# Designing a minibinder against a Bacteroidales O-antigen related protein

The target was an O-antigen related protein from Bacteroidales.

Target sequence: MLIDSSIINKIKAEAEHSPRRRMNFCLHEDFFSNAQKMLNYFLPDTVVPIHRHQTKNETYIIISGKVEVIFTNDHKEVCNTFILNRENGVYGIDIPKGQWHTIKVKEPSLIFECSDGPYIPLLEDDILGSL

Starting binder: MSEKQKKIVEELEKLNYEERIEYLRKSKPDYIFEEYVIWYFFTEDPDIIFAIKITEDGFKAQESYTDNI

Backbone model:
């Protein structure tokens, strides 16, 4: 299967109709796959709480748009901010396991995301909330 | 939560640690992540799963989104 404009336009349309203002497209077979891989389309009003993944590293590669990635400590204090934008030569970010992070979507954006383990749901201890 | 999910929580509240493990094994979970003692149940919404984690002090049960961030 090609990842082409037909798939991207479908994901974009679904994101535009989603109350969450985002949509993913899974490239892995299931939650048990040892690598989770997906496309994420984000609109600027997407809300992502500060959270962490304690068992897996996570990589974002930005395909289009502009996304700010924010690292915090466990008290919601900002430690680092990174702008993912291909026009400025920032193609992605590797997020280590345990790092508290969130994103702010600056314009409609497409990200390829992968992680090095099976799906693990976020539980209350792994969610801090909004900045 | 669905009525099925509420029933599971109600039963777990009555049980001790070992009884909870046995109950969950019999409840036909869709996946078990044994390293962290987590049972997963698919919901009617493909974007949401119901997850249960058993701890020494009790358990945690909640719905979670399936899209990684």
């Amino acid at each position: 299967m090609l990842i082409d404009s037909s798939i991207i336009n479908k994901i974009k349309a679904e994101a535009e109709h989603s109350p969450r203002r985002r949509m993913n497209f899974c490239l892995h077979e299931d939650f048990f796959s040892n690598a989770q891989k997906m496309l994420n389309y984000f609109l600027p009003d997407t809300v992502v709480p500060i959270h962490r993944h304690q068992t897996k590293n996570e990589t974002y590669i930005i395909i289009s748009g502009k996304v700010e990635v924010i690292f915090t400590n466990d008290h919601k204090e900002v430690c680092n901010t990174f702008i993912l934008n291909r026009e400025n030569g920032v193609y992605g970010i590797d997020i280590p396991k345990g790092q508290w992070h969130t994103i702010k979507v600056k314009e409609p954006s497409l990200i390829f995301e992968c992680s090095d383990g099976p799906y693990i749901p976020l539980l209350e201890d792994d969610i801090l909330g909004s900045l | 939560m669905s009525e099925k999910q509420k029933k599971i929580v109600e039963e777990l509240e009555k049980l001790n640690y070992e009884e909870r493990i046995e109950y969950l094994r019999k409840s036909k979970p869709d996946y078990i992540f044994e390293e962290y003692v987590i049972w997963y149940f698919f919901t009617e919404d493909p974007d949401i799963i119901f997850a249960i984690k058993i701890t020494e002090d009790g358990f945690k049960a909640q719905e979670s989104y399936t899209d990684n961030i």

All structures here were modeled, so every binding effect is a prediction rather than a measurement.

## A51G + Y65E

Relative to the starting design, our first reference, A51G + Y65E was predicted to disfavor complex formation. Binder Ala51 had packed on target Pro121, while Tyr65 lay against target Arg20 and made a backbone hydrogen bond to Tyr119. The mutant could not be placed confidently, and either change might have been responsible.

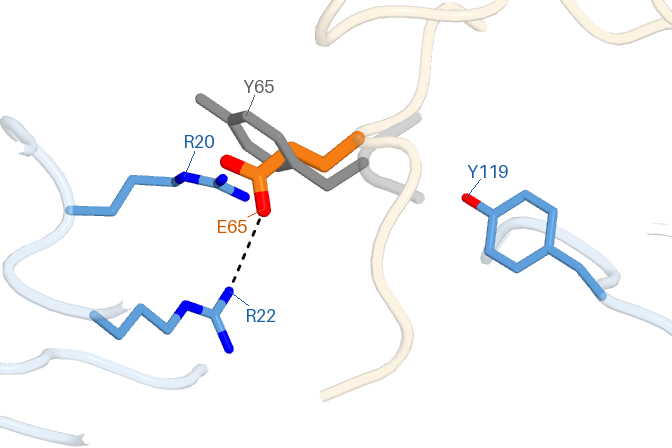
Y65E near target Arg20, Arg22 and Tyr119, with the old side chain gray, the new one orange and target residues blue. In every panel, a dashed line is a polar contact in that particular model; a bond that most other predictions lack is treated as absent in the text.

## F42K + N68L

For F42K + N68L, the computed verdict was favorable, and this mutant became the reference. Lys42 gave up the strand contact with target Phe31. In the terminal loop, Asn68 had only grazed the target, whereas Leu68 settled against its Pro49, His51 and Leu122. That nonpolar packing plausibly helped, although the changes were not separated.

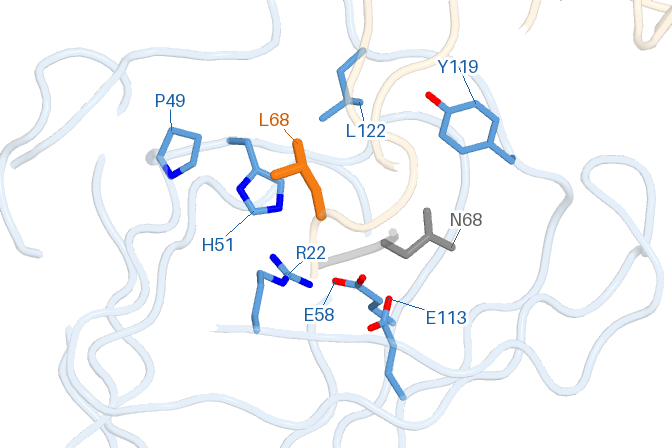
N68L with target Arg22, Pro49, His51 and Leu122.

## S64T

The S64T mutant was predicted to bind more strongly than the reference and replaced it. Thr64 kept serine's hydrogen bond to the backbone of target Leu122 and now packed on that residue instead of Pro121, probably helped by its extra methyl. Binder Phe33 also moved from target Pro118 and Ile120 onto Phe31, Tyr119 and Pro121.

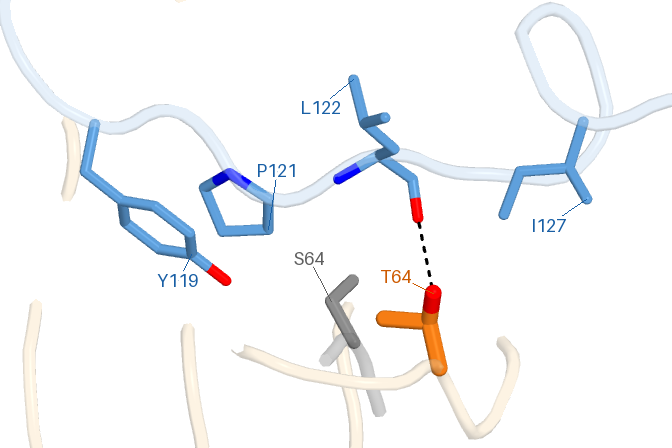
S64T with target Tyr119, Pro121, Leu122 and Ile127.

## I38F

I38F showed reduced binding in the model. The larger strand residue reached target Ile120 as well as Pro121, but binder Phe33 slid back to its earlier site. The added ring may have displaced a more useful one.

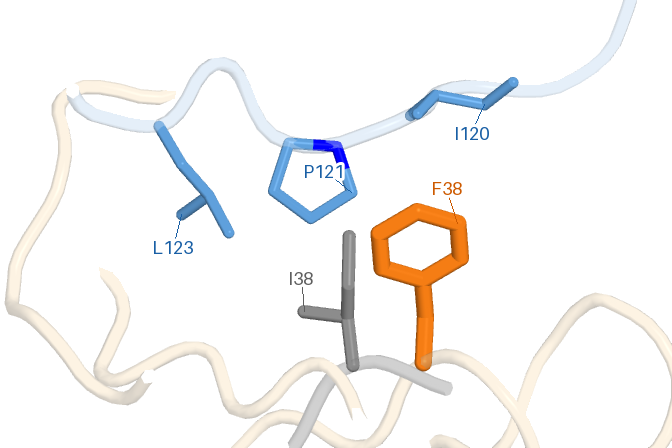
I38F with target Ile120, Pro121 and Leu123.

## K53N

The K53N form was expected to grip the target far less tightly. Both side chains packed on target Leu123 from the third strand, so that contact did not explain the drop. Elsewhere, binder Phe33 lost target Phe31, and binder Ala51 lost target Leu123.

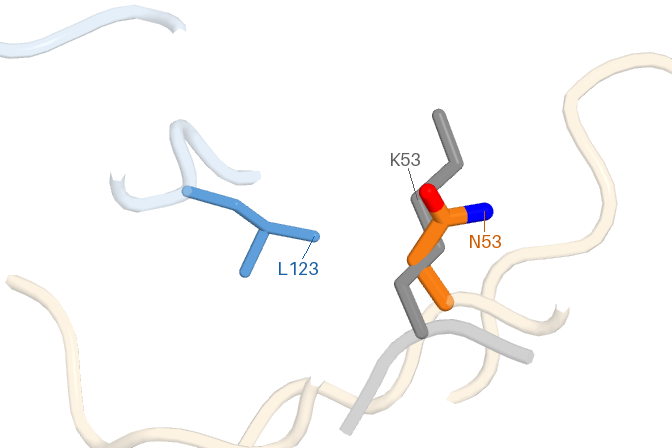
K53N beside target Leu123.

## F33R

Relative to the reference, F33R was predicted to strongly disfavor the complex. From the first strand, Phe33 had covered target Phe31, Phe32, Tyr119 and Pro121. Arginine gave no reliable pose, presumably because a charge suited this nonpolar patch poorly.

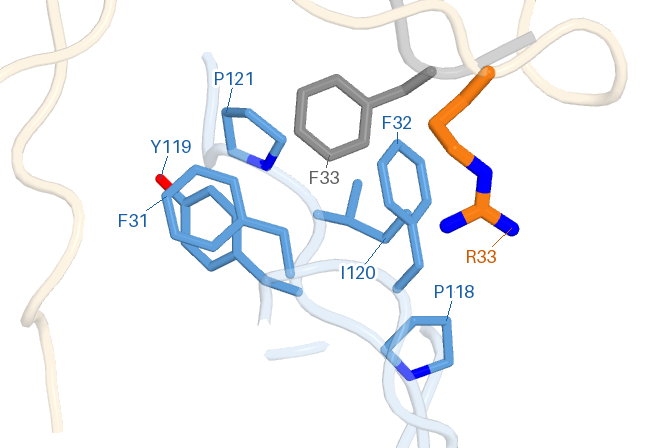
F33R with target Phe31, Phe32, Tyr119 and Pro121.

## I38F + Q62F

The modeled verdict on I38F + Q62F was very unfavorable. Phe38 traded target Pro121 for Ile120. Phe62 packed on target Leu122 and Leu123 but could not make glutamine's hydrogen bond to the Glu124 backbone. The pair fared worse than I38F alone, suggesting that this bond mattered.

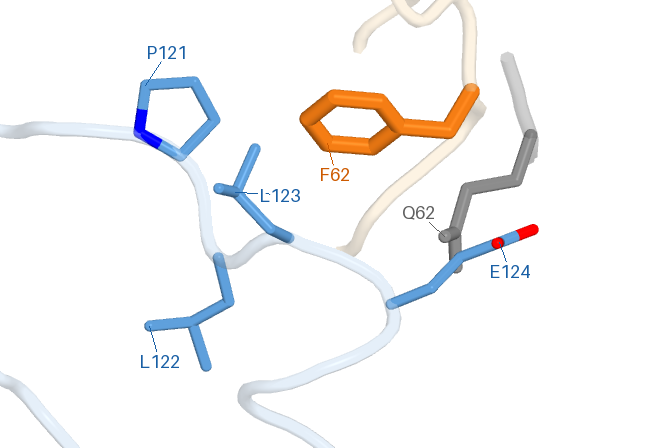
Q62F with target Leu122, Leu123 and Glu124.

## D47Y + K53V

The D47Y + K53V mutant was a weaker predicted binder than the reference. The loop residue Asp47 had formed a salt bridge with target Arg20, whereas tyrosine leaned on Met23. Val53 still touched target Leu123. The lost charge pair could have contributed, but binder Phe33 also slipped from its patch.

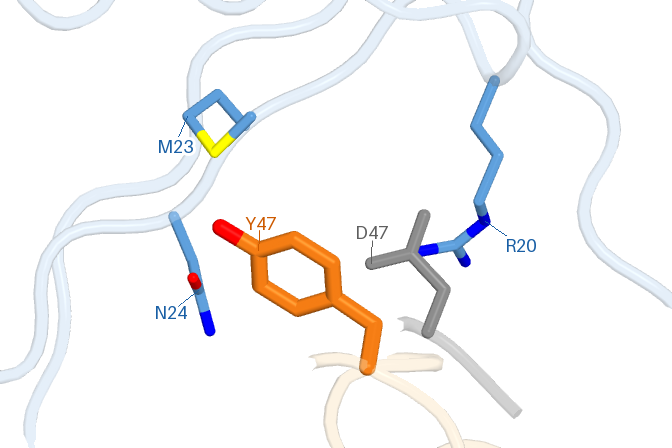
D47Y with target Arg20, Met23 and Asn24.

## Y40H + D67Q

Y40H + D67Q showed reduced computed binding. On the second strand, His40 retained target Phe31 but lost Tyr119. In the terminal loop, Gln67 exchanged salt bridges to target Arg20 and Arg22 for a backbone hydrogen bond to Arg20 and packing on Met38. Either loss could have been costly.

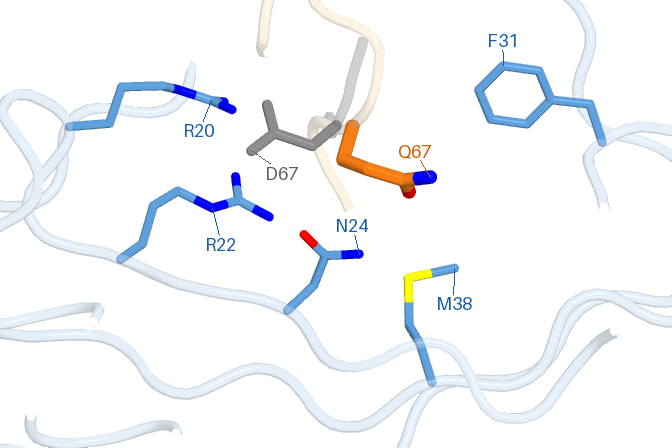
D67Q with target Arg20, Arg22 and Met38.

## L68F

The L68F form was predicted to grip more tightly and became the reference. Phe68 kept leucine's partners, target Pro49, His51, Leu122 and Ile127, and probably filled the space among them better. Its backbone took over a hydrogen bond to target Arg22 from binder Asp67, which gained one to target Asn24.

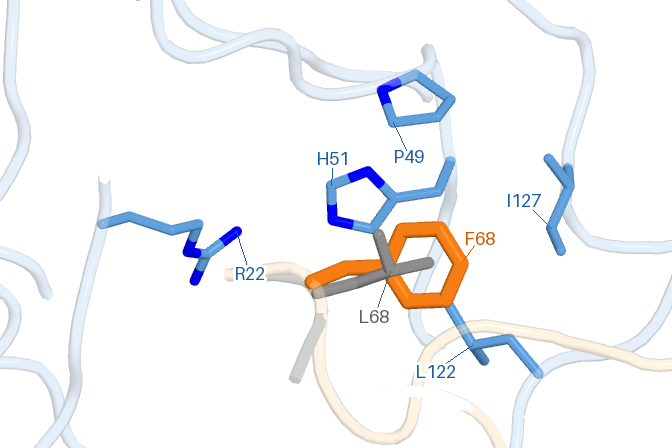
L68F with target Arg22, Pro49, His51, Leu122 and Ile127.

## Y36W

Against the reference, Y36W seemed to strongly disfavor complex formation in the model. Tyr36 had packed from a loop onto target Thr55 and Ile120, but tryptophan merely brushed Gln54. Binder Tyr31 and Phe33 both left target Phe31, as though the bulkier ring had forced a rearrangement.

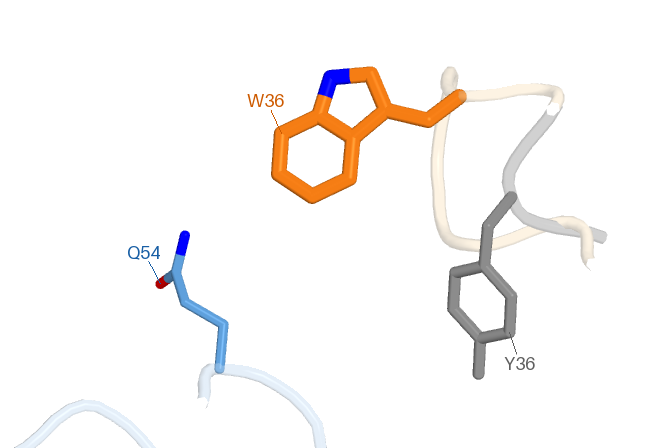
Y36W near target Gln54, with the old binder superposed on the new pose.

## Y40F

For Y40F, the predicted verdict was very unfavorable. Without the hydroxyl, the ring kept target Phe31 and Tyr119 and added Pro121, which hardly explained the result. The visible losses lay elsewhere, including the salt bridge from binder Lys60 to target Glu124.

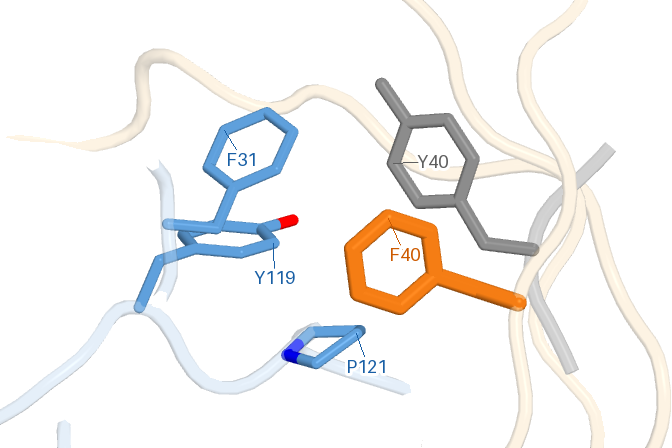
Y40F with target Phe31, Tyr119 and Pro121.

## Y40E + D47E

The Y40E + D47E mutant was computed to be a much weaker binder. Glu47 formed a salt bridge with target Arg20, on which Asp47 had only packed in this reference. Glu40, however, lost target Tyr119 and put a charge against Phe31, perhaps outweighing that gain.

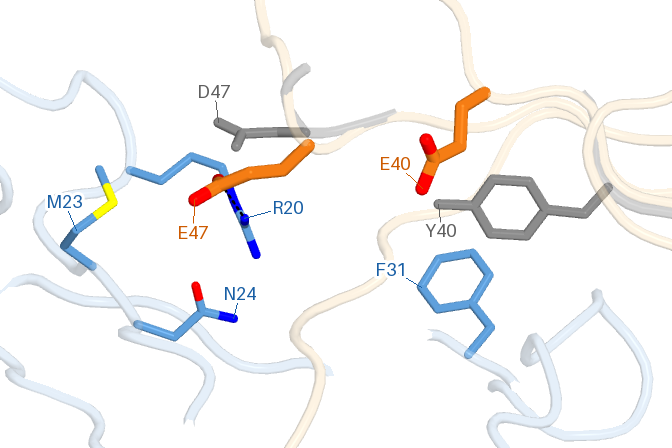
Y40E + D47E with target Arg20 and Phe31, the old binder superposed on the new pose.

## Y40W

Y40W showed reduced predicted binding. Tryptophan stayed on target Phe31 but exchanged Tyr119 for Pro121, while binder Phe33 lost target Phe31. The larger ring may have crowded the patch they shared.

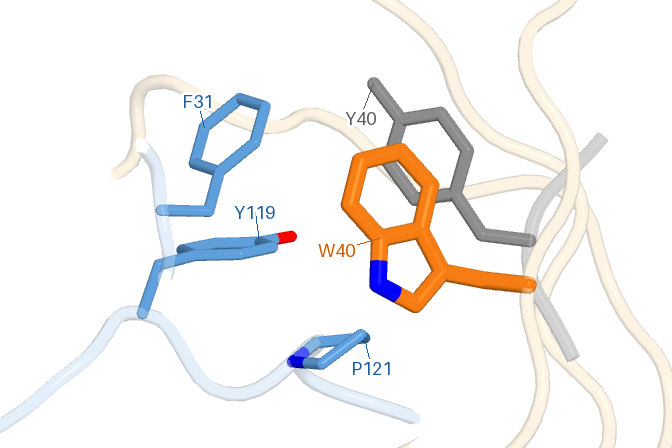
Y40W with target Phe31, Tyr119 and Pro121.

## I32V + Y40F + T66L

The I32V + Y40F + T66L form gripped more tightly in the model and became the reference. Val32, like isoleucine, scarcely met target Phe32, and Phe40 kept target Phe31 and Tyr119. The loop residue Leu66 added packing on both of these while preserving its backbone hydrogen bond to Tyr119. Since Y40F alone had fared badly, its effect apparently depended on context or was outweighed. Leu66 was a plausible contributor, though never tested alone.

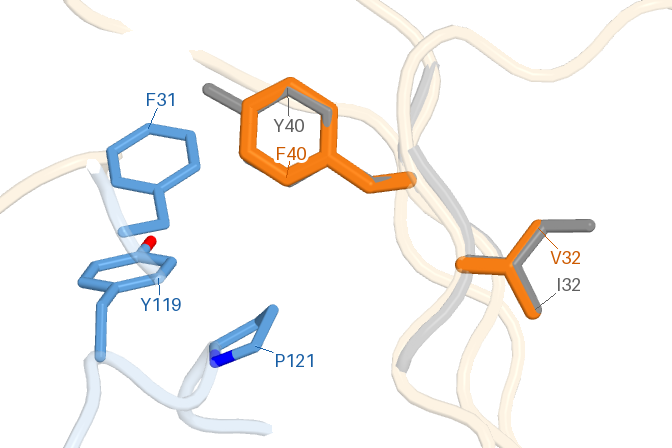
Y40F and I32V, with target Phe31, Tyr119 and Pro121.

## F68L

Relative to this reference, F68L was predicted to strongly disfavor the complex. Leucine kept the backbone bond to target Arg22 and most of the packing but lost Leu122, and the salt bridge from binder Lys60 to target Glu124 disappeared. Again, the ring seemed the better fit.

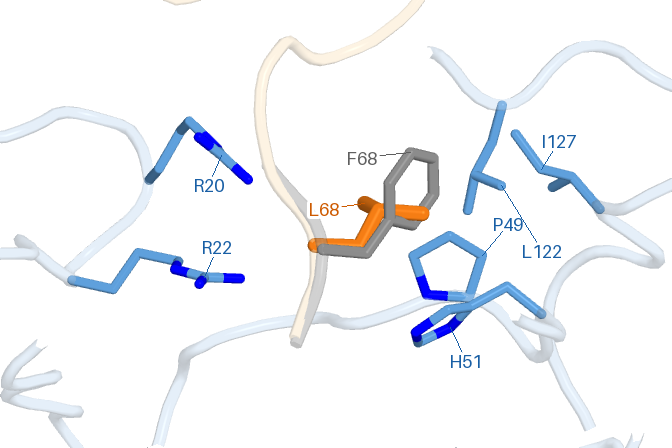
F68L with target Pro49, His51, Leu122 and Ile127.

## A51Y

The computed verdict on A51Y was very unfavorable. Alanine had sat against target Leu123 on the third strand. Tyrosine also reached Pro121, but the pose shifted and binder Phe33 lost target Phe31, Phe32 and Tyr119. There was probably too little room for the ring.

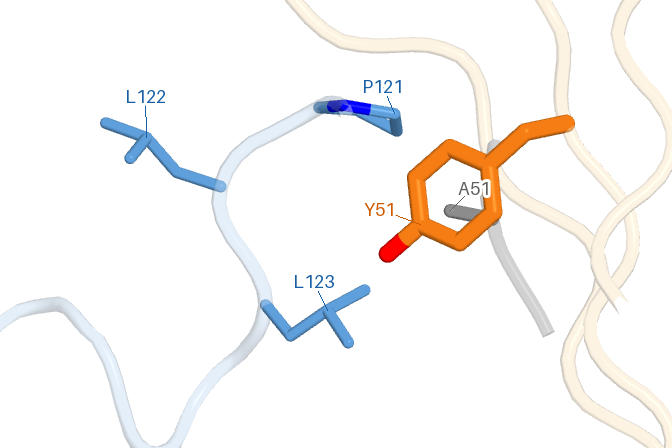
A51Y with target Pro121, Leu122 and Leu123.

## Y36R

The Y36R mutant was expected to bind much more weakly than the reference. Arginine still packed on target Thr55 and Ile120, yet binder Phe33 lost target Phe31, Phe32 and Pro121. Tyrosine may have helped position that neighboring ring.

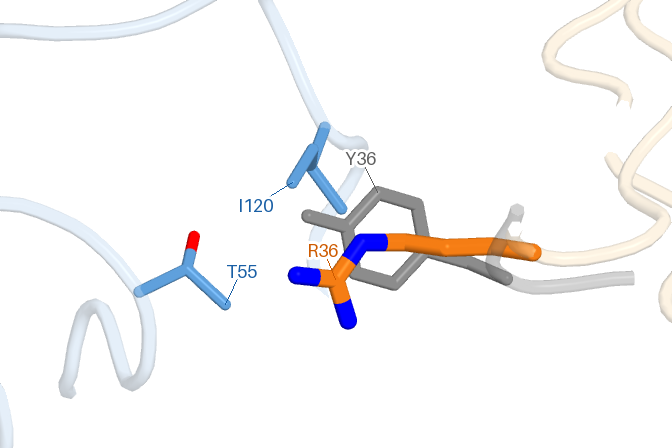
Y36R with target Thr55 and Ile120.

## F33K + F68E

F33K + F68E showed greatly reduced modeled binding. Charges replaced both the ring on the target's Phe31 patch and the ring against its Pro49, His51 and Leu122, and no credible pose emerged. This echoed F33R, although the two changes could not be weighed separately.

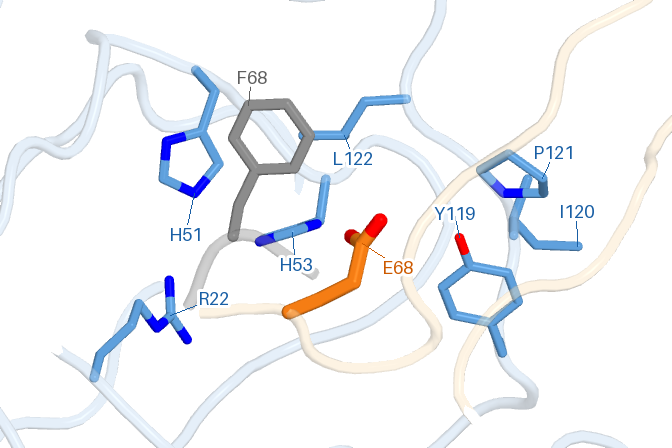
F68E with target Arg22, His51 and Leu122.

## The best design

The best design carried I32V + Y40F + F42K + S64T + T66L + N68F. It had a confidently modeled interface and was predicted to bind far better than the start.

Final binder: MSEKQKKIVEELEKLNYEERIEYLRKSKPDYVFEEYVIWFFKTEDPDIIFAIKITEDGFKAQETYLDFI

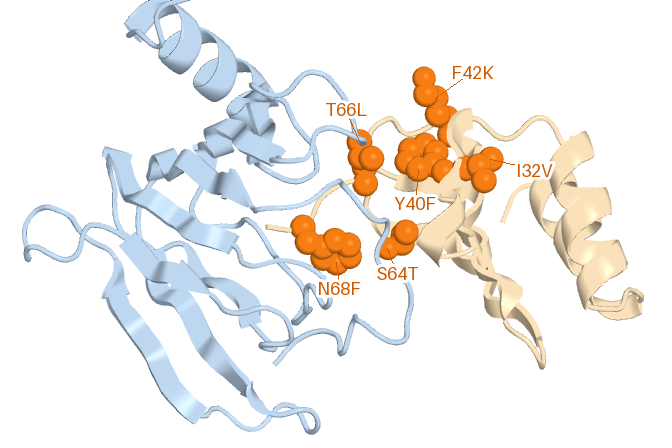
The final complex, with the target pale blue, the binder pale orange and changed side chains as orange spheres.

## What this target wants

The predictions favored nonpolar cover over target Phe31, Phe32, Tyr119 and Pro121. Binder Phe33 was central, supported by Tyr31, Ile38, Ile49, an aromatic at 40 and Leu66, with Tyr36 alongside on target Thr55 and Ile120. Phe40 appeared in a better design only together with Val32 and Leu66.

At the binder's tail, phenylalanine was preferred at 68, against target Pro49, His51, Leu122 and Ile127, while Ile69 made backbone bonds to target His51, His53 and His101. Binder Thr64 and Gln62 supplied hydrogen bonds to the backbone of target Leu122 and Glu124, and binder Lys60 paired with that glutamate. Aspartates at 47 and 67, near target Arg20, and lysine at 53 were best left in place, though their roles were less clear.

The models argued against charges at 33, 36 or 40, tryptophan at 36 or 40, and aromatic bulk at 38 or 51. Extra contacts did not pay when they came with binder Phe33 leaving its patch.